# Designing a minibinder for a RelE/ParE family toxin

An arginine sits on a helix of this target, with histidines nearby and a loop containing leucine and proline just beyond. The protein is a type II toxin-antitoxin system RelE/ParE family toxin from Pseudomonadota, and its partner here is a 72-residue minibinder. Every structure, and every gain, loss or tie, is a computational estimate rather than a measurement.

Target sequence: MGTKPEVTRRLLVSESAEEDLRSISRYIATESDRATADAIRTGIISHCRRLADLPGTLGTERAELSPGLRSTPHKNYVMYFRYSGDRVEIVNVLDAHRDVAAHFSPQDDNG

Starting binder: SKAKLKKLQEKFDKEFRKVFGPDAKPKPFEDLIKDVEKGGNNPSYQEYFDKLFDPDEEEFYLDLLEEYYFGQ

Predicted complex (target, then binder):
């Protein structure tokens, strides 16, 4: 008999991640169909909710990209997220083939 | 329980060898649980978890954890 987790976390989807999801859904609906797009979006959200419901910290630590950042894959996508108190916040959802270092890299300032 | 953990270990061993080869030595499932509960930041497990979170295996690991914590 397993033990129940003492704390479950709320899943938050940032504005940036919502935009990522909308772009993914629109692309897939155009390239395939709406049912496939809906299934992929639902799968991404379901995967993230499972992470939020489990205790501890899951996924792969990605501190080299940004402090506190973690990642977990689902299908052709990688979800980037942070644990924050009683919350899991999805920061971005990117294609697995993307060069994510460029996406999260701070640009040099000339000032 | 010990009986539950033994069953979970057997499931993990089978999938571990499927992913890493028949000669691979699976890690004890209890050690993975301890790592998760300590925050899951042990660098020595990172490459291991990366393979277990491969698209073909991503659901299996979460299924085991859910069975452990929320098991029937």
């Amino acid at each position: 008999m397993g033990t129940k987790p003492e704390v479950t976390r709320r899943l938050l989807v940032s504005e940036s991640a919502e935009e990522d999801l909308r772009s993914i859904s629109r692309y897939i609906a155009t390239e395939s169909d709406r049912a496939t797009a809906d299934a992929i979006r639902t799968g991404i959200i379901s995967h993230c909710r499972r992470l939020a419901d489990l205790p501890g910290t899951l996924g792969t630590e990605r501190a080299e990209l940004s402090p506190g950042l973690r990642s977990t894959p689902h299908k052709n996508y990688v979800m980037y997220f942070r644990y924050s108190g009683d919350r899991v916040e999805i920061v971005n959802v990117l294609d697995a083939h993307r060069d994510v270092a460029a996406h999260f890299s701070p640009q040099d300032d000339n000032g | 329980s010990k009986a539950k953990l033994k069953k979970l270990q057997e499931k993990f061993d089978k999938e571990f060898r499927k992913v890493f080869g028949p000669d691979a030595k699976p890690k004890p499932f209890e050690d993975l649980i301890k790592d998760v509960e300590k925050g899951g930041n042990n660098p020595s497990y990172q490459e291991y978890f990366d393979k277990l979170f491969d698209p073909d295996e991503e659901e299996f690991y979460l299924d085991l954890l859910e069975e452990y914590y929320f098991g029937q």

Each candidate is built on the running best and compared with it. Replacements always refer to the binder.

## E58R+L65F

Binder E58 rests against target H47 and P73 and hydrogen bonds to H74, while binder L65 packs against target L54 and L58. Is E58R+L65F predicted to weaken binding?

Yes, it is. The candidate has no reliable placement. Charge reversal or a bulky ring could be responsible, but their effects cannot be separated.

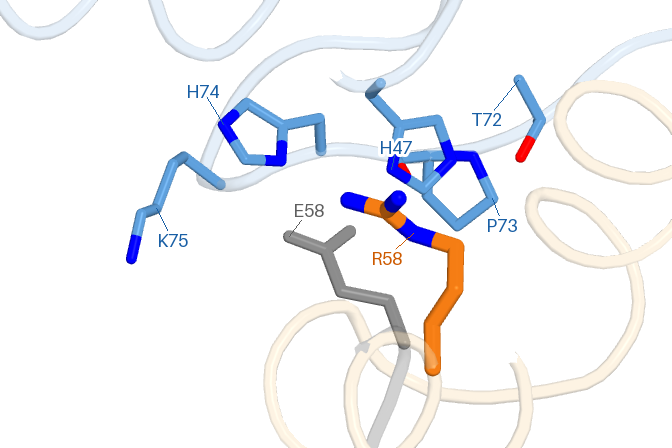
E58R laid onto the earlier pose near target H47, P73 and H74, with the old side chain gray, the new one orange and the target blue. Each close-up shows one of several predicted models, with close polar atoms joined by dashes; the description keeps to bonds found in a majority of the models.

## G39T

Binder G39, in a loop, grazes target T57 and R70. Would G39T be preferred over the running best?

No, the running best is predicted to bind better. The variant's pose is uncertain, perhaps because branched threonine suits this loop poorly.

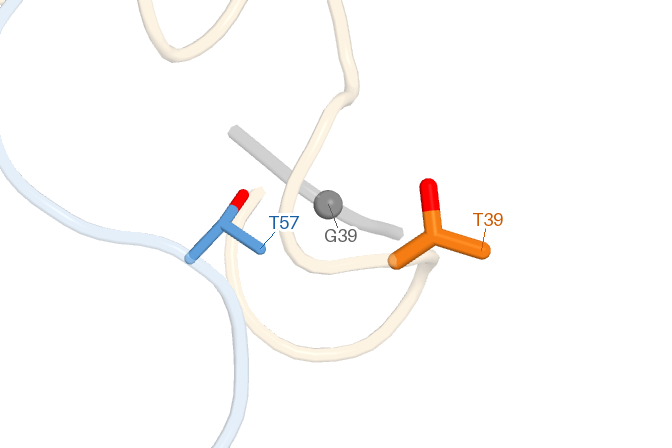
G39T laid onto the earlier pose beside target T57.

## G39L

Leucine now replaces the same glycine beside target T57 and R70. Is the computed effect of G39L enhancing, neutral or detrimental?

Detrimental. No convincing complex emerges, so a nonpolar side chain offers no rescue.

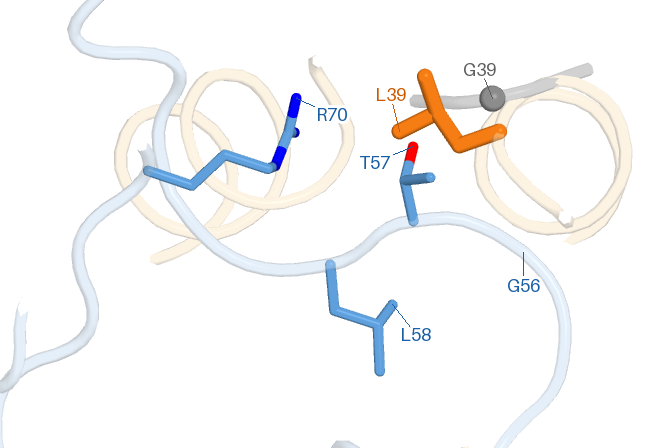
G39L laid onto the earlier pose near target G56, T57, L58 and R70.

## G39A

Alanine adds only a methyl group to that lightly touching glycine. What is the likely effect of G39A?

A predicted loss in binding, again without a settled pose. Together, the replacements suggest that this loop needs glycine's backbone freedom or has no room for a side chain.

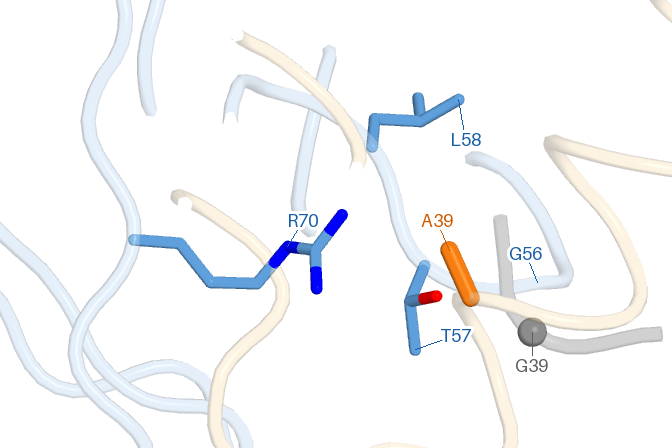
G39A laid onto the earlier pose near target G56, T57, L58 and R70.

## K4H+E66I

Binder K4 brushes target M1. Binder E66 packs against target R50 and L54 and forms a salt bridge with R50. Is K4H+E66I modelled as beneficial, detrimental or neutral?

Detrimental, with an uncertain placement. Isoleucine cannot keep the salt bridge, a plausible cost, though K4H may contribute.

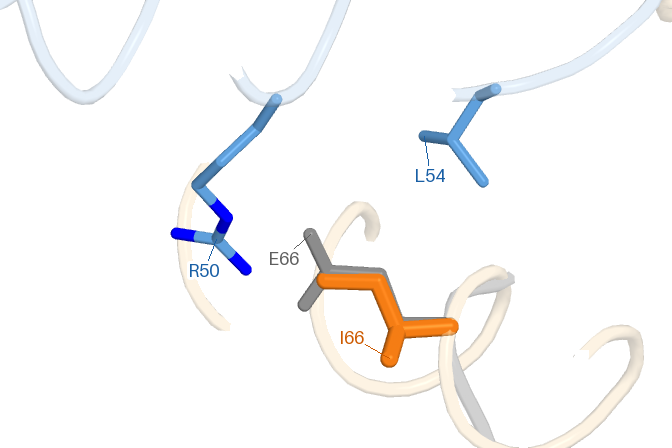
E66I laid onto the earlier pose beside target R50 and L54.

## D50E+L65Y

Binder D50 just reaches target T60, and binder L65 lies against target L54 and L58. What happens to predicted affinity with D50E+L65Y?

It falls, and the pose is unreliable. An aromatic ring may fit poorly against those leucines, but neither ring tried at binder position 65 is tested alone.

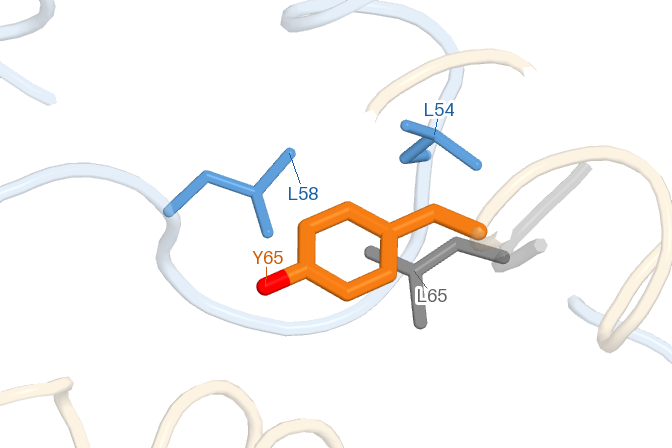
L65Y beside target L54 and L58.

## E59R+L62Y

Binder E59 forms a salt bridge with target R50, and binder L62 packs against target H47 and R50. Does E59R+L62Y weaken modelled binding?

Yes. The candidate finds no dependable position. Putting arginine near arginine could turn attraction into repulsion, and tyrosine could crowd the site.

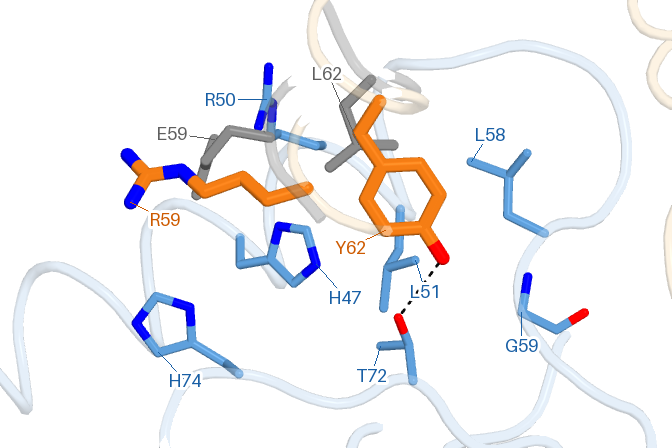
E59R+L62Y near target H47, R50, L51 and H74.

## K4M+E58Q+L62V

Binder K4 skims target M1, binder E58 meets target H47, P73 and H74, and binder L62 leans on target H47 and R50. Would K4M+E58Q+L62V be preferred?

No, the running best is expected to bind better. The variant's placement is unresolved. Lost charge or valine's shorter reach might matter, but no replacement is isolated.

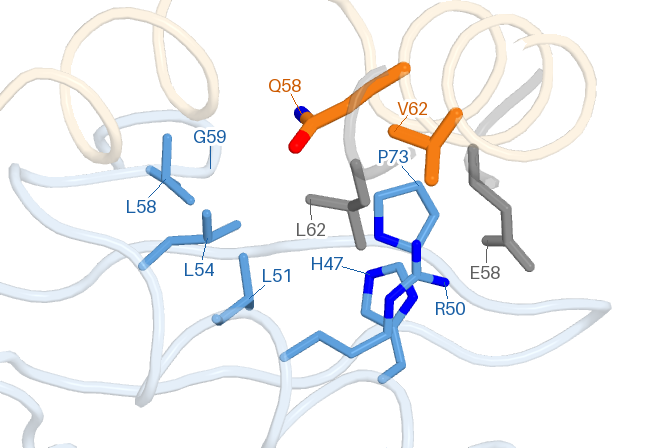
E58Q+L62V laid onto the earlier pose near target H47, R50, L54 and P73.

## Q46D

Binder Q46, on the third helix, lightly touches target T60 and E61. Is the predicted effect of Q46D enhancing, neutral or detrimental?

Enhancing, and this becomes the running best. Binder D46 sits near the like charge of target E61, which hardly explains a gain. Elsewhere, binder Y45 now packs against target G59 and T60, and binder F53 against target V78, while binder L62 leaves target H47. The benefit may come from this resettling.

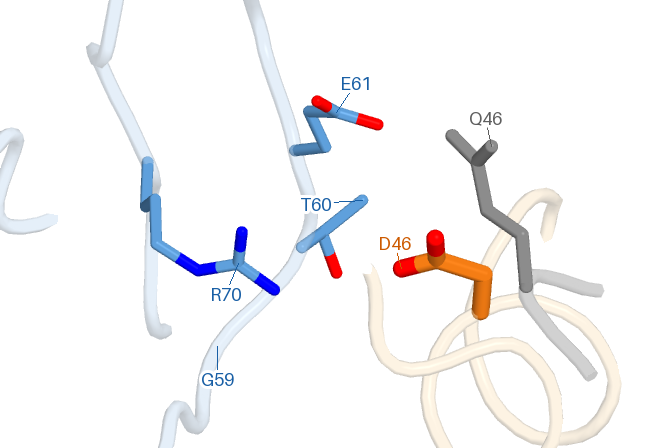
Q46D near target G59, T60, E61 and R70.

## E58Y

In the running best, binder E58 packs against target H47 and P73 and hydrogen bonds to T72. What is the likely effect of E58Y?

No real change in predicted binding, so the running best stays. Tyrosine packs against target H47, T72 and P73 and hydrogen bonds to the backbone of G59. Binder E59 gains a hydrogen bond to target H74. However, binder Y45 loses its new packing and binder L62 leaves target L51, so gains and losses may cancel.

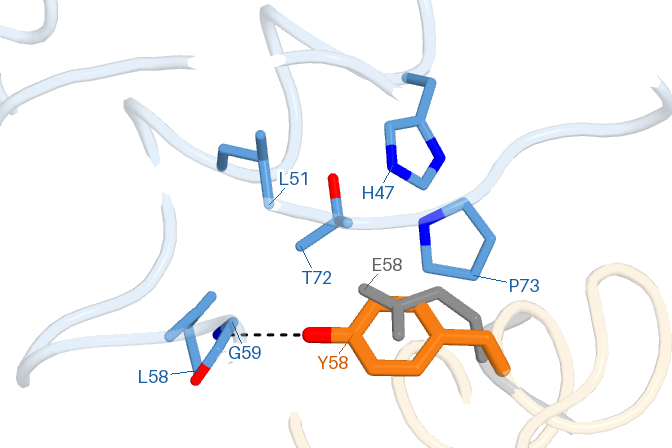
E58Y near target H47, G59, T72 and P73.

## V19R+E58Y

Binder V19, on the first helix, has no steady target contact, while binder E58 meets target H47, T72 and P73. Is V19R+E58Y computed to be beneficial, detrimental or neutral?

Strongly detrimental, with no trustworthy pose. Since E58Y alone is neutral, suspicion falls on V19R, which may disturb the binder's own fold.

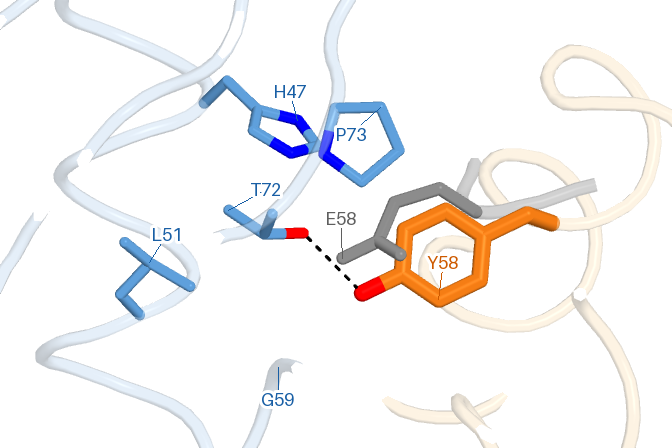
E58Y near target H47, L51, G59, T72 and P73.

## E58S

Serine now replaces the glutamate contacting target H47, T72 and P73. What happens to predicted affinity with E58S?

It falls sharply, and the placement becomes uncertain. Serine is probably too short to cover the surface that both glutamate and tyrosine reach.

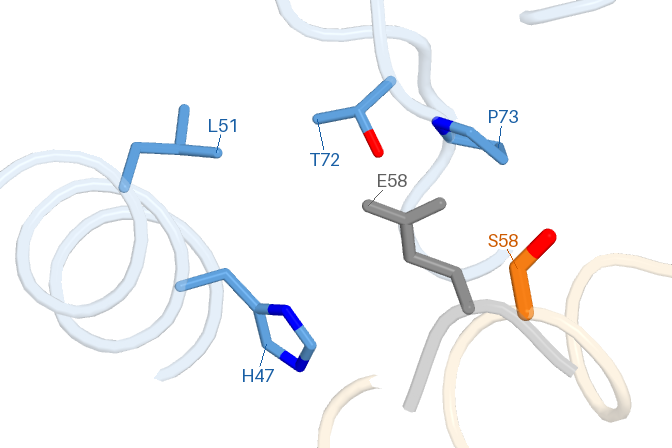
E58S near target H47, L51, T72 and P73.

## L52Y+E58Y

Binder L52, on the third helix, makes no lasting target contact, while binder E58 lies against target H47, T72 and P73. Is L52Y+E58Y predicted to weaken binding?

Yes. The contact changes of E58Y recur, and binder D50 gains a hydrogen bond to target T60. Binder Y52 stays off the target. The comparison with E58Y alone implicates L52Y, though the contacts do not show why.

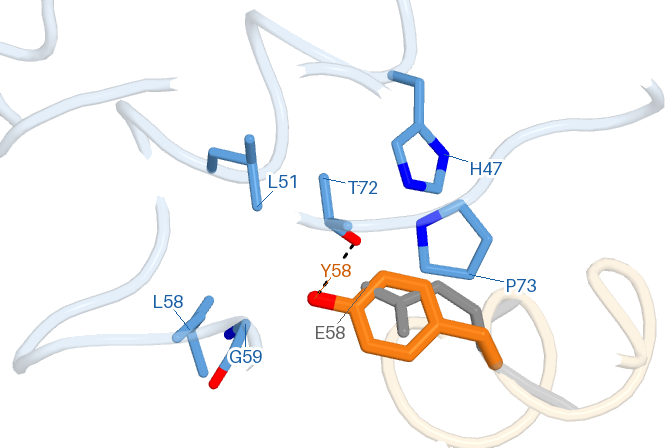
E58Y near target H47, L58, G59, T72 and P73.

## K34N+E58Y+E59D

Binder K34 has no steady target contact, binder E58 meets target H47, T72 and P73, and binder E59 pairs with target R50. Would K34N+E58Y+E59D be preferred?

Yes, it is predicted to bind better, and all three replacements carry forward. Binder Y58 makes the same contacts as in earlier candidates, and binder D59 hydrogen bonds to target H74 in place of the salt bridge. Binder N34 stays clear of the target. Binder V36 gains target G56, while binder F53 loses target P73 and V78, and binder L62 loses target L51. The shorter acid may complement the tyrosine, but its contribution cannot be separated from that of K34N.

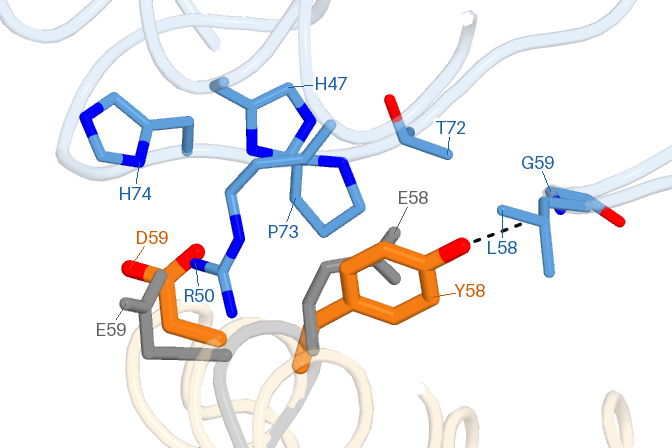
E58Y+E59D near target H47, R50, G59, T72, P73 and H74.

## L52Y

Binder L52 still makes no steady contact with the target. Is the modelled effect of L52Y alone enhancing, neutral or detrimental?

Strongly detrimental, with no dependable pose. Any cause is presumably indirect, perhaps a change in how the binder's helices pack.

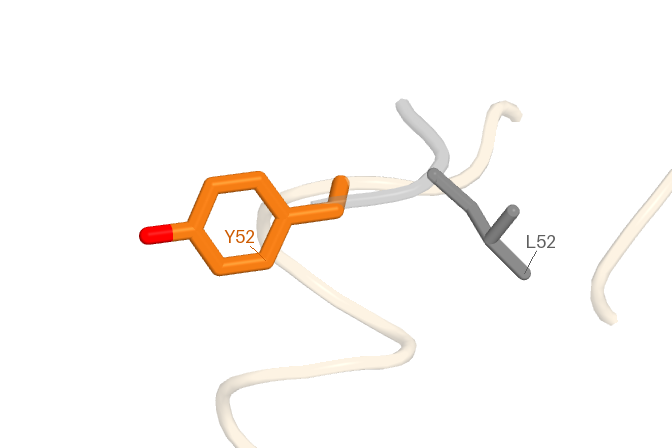
L52Y, with no target residue close enough to draw.

## L52Y+E57M

Neither binder L52 nor binder E57, on the fourth helix, holds a contact with the target. What is the likely effect of L52Y+E57M?

A predicted gain in binding, and both carry forward. Neither new side chain steadily touches the target, though binder D46 now packs against target T60. E57M reverses the outcome of L52Y alone, possibly because methionine helps accommodate the ring within the binder.

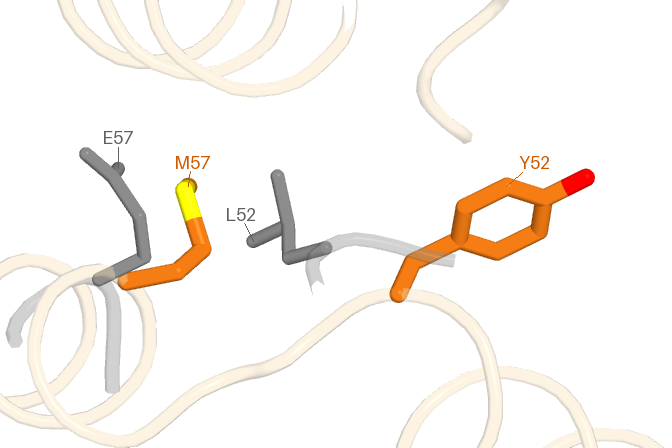
L52Y+E57M, with no target residue close enough to draw.

## F20N

Binder F20, on the first helix, has no persistent target contact. Is F20N predicted to be beneficial, detrimental or neutral?

Beneficial, and it is kept. Asparagine makes no steady target contact either, so the interface leaves this gain unexplained.

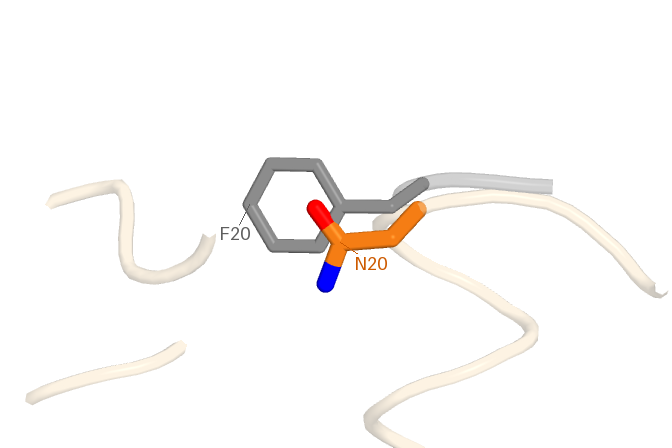
F20N, with no target residue close enough to draw.

## The resulting design

The overall best carries F20N+K34N+Q46D+L52Y+E57M+E58Y+E59D. It is predicted to bind far better than the start, with a confidently modelled interface.

Final binder: SKAKLKKLQEKFDKEFRKVNGPDAKPKPFEDLINDVEKGGNNPSYDEYFDKYFDPDMYDFYLDLLEEYYFGQ

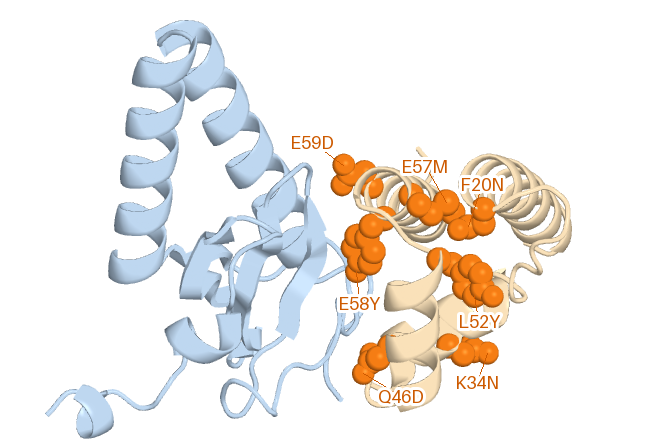
The whole final complex, with the target pale blue, the binder pale orange and changed side chains as orange spheres.

## What this target wants

The predictions favor a fourth helix that surrounds target R50 with acids and covers the neighboring nonpolar surface. Binder D63 and E66 form salt bridges with that arginine. Binder L62, L65, E66 and F70 pack against target L54, and binder Y69 against target P55.

Binder position 58 appears to need reach toward target T72 and P73. Tyrosine supplies it and hydrogen bonds to the backbone of target G59, while binder D59 bonds to target H74. Binder P55 also rests on target P73, H74 and K75. Elsewhere, binder V36 and D46 meet the target loop from G56 to T60, and binder D50 pairs with target R62.

The predictions favor keeping glycine at binder position 39 and avoiding serine at 58. More tentatively, since these come in combinations, they disfavor arginine at 19, 58 or 59, rings at 62 or 65, and losing the acid at 66. Positions away from the target deserve testing together: binder Y52 is favored only alongside M57.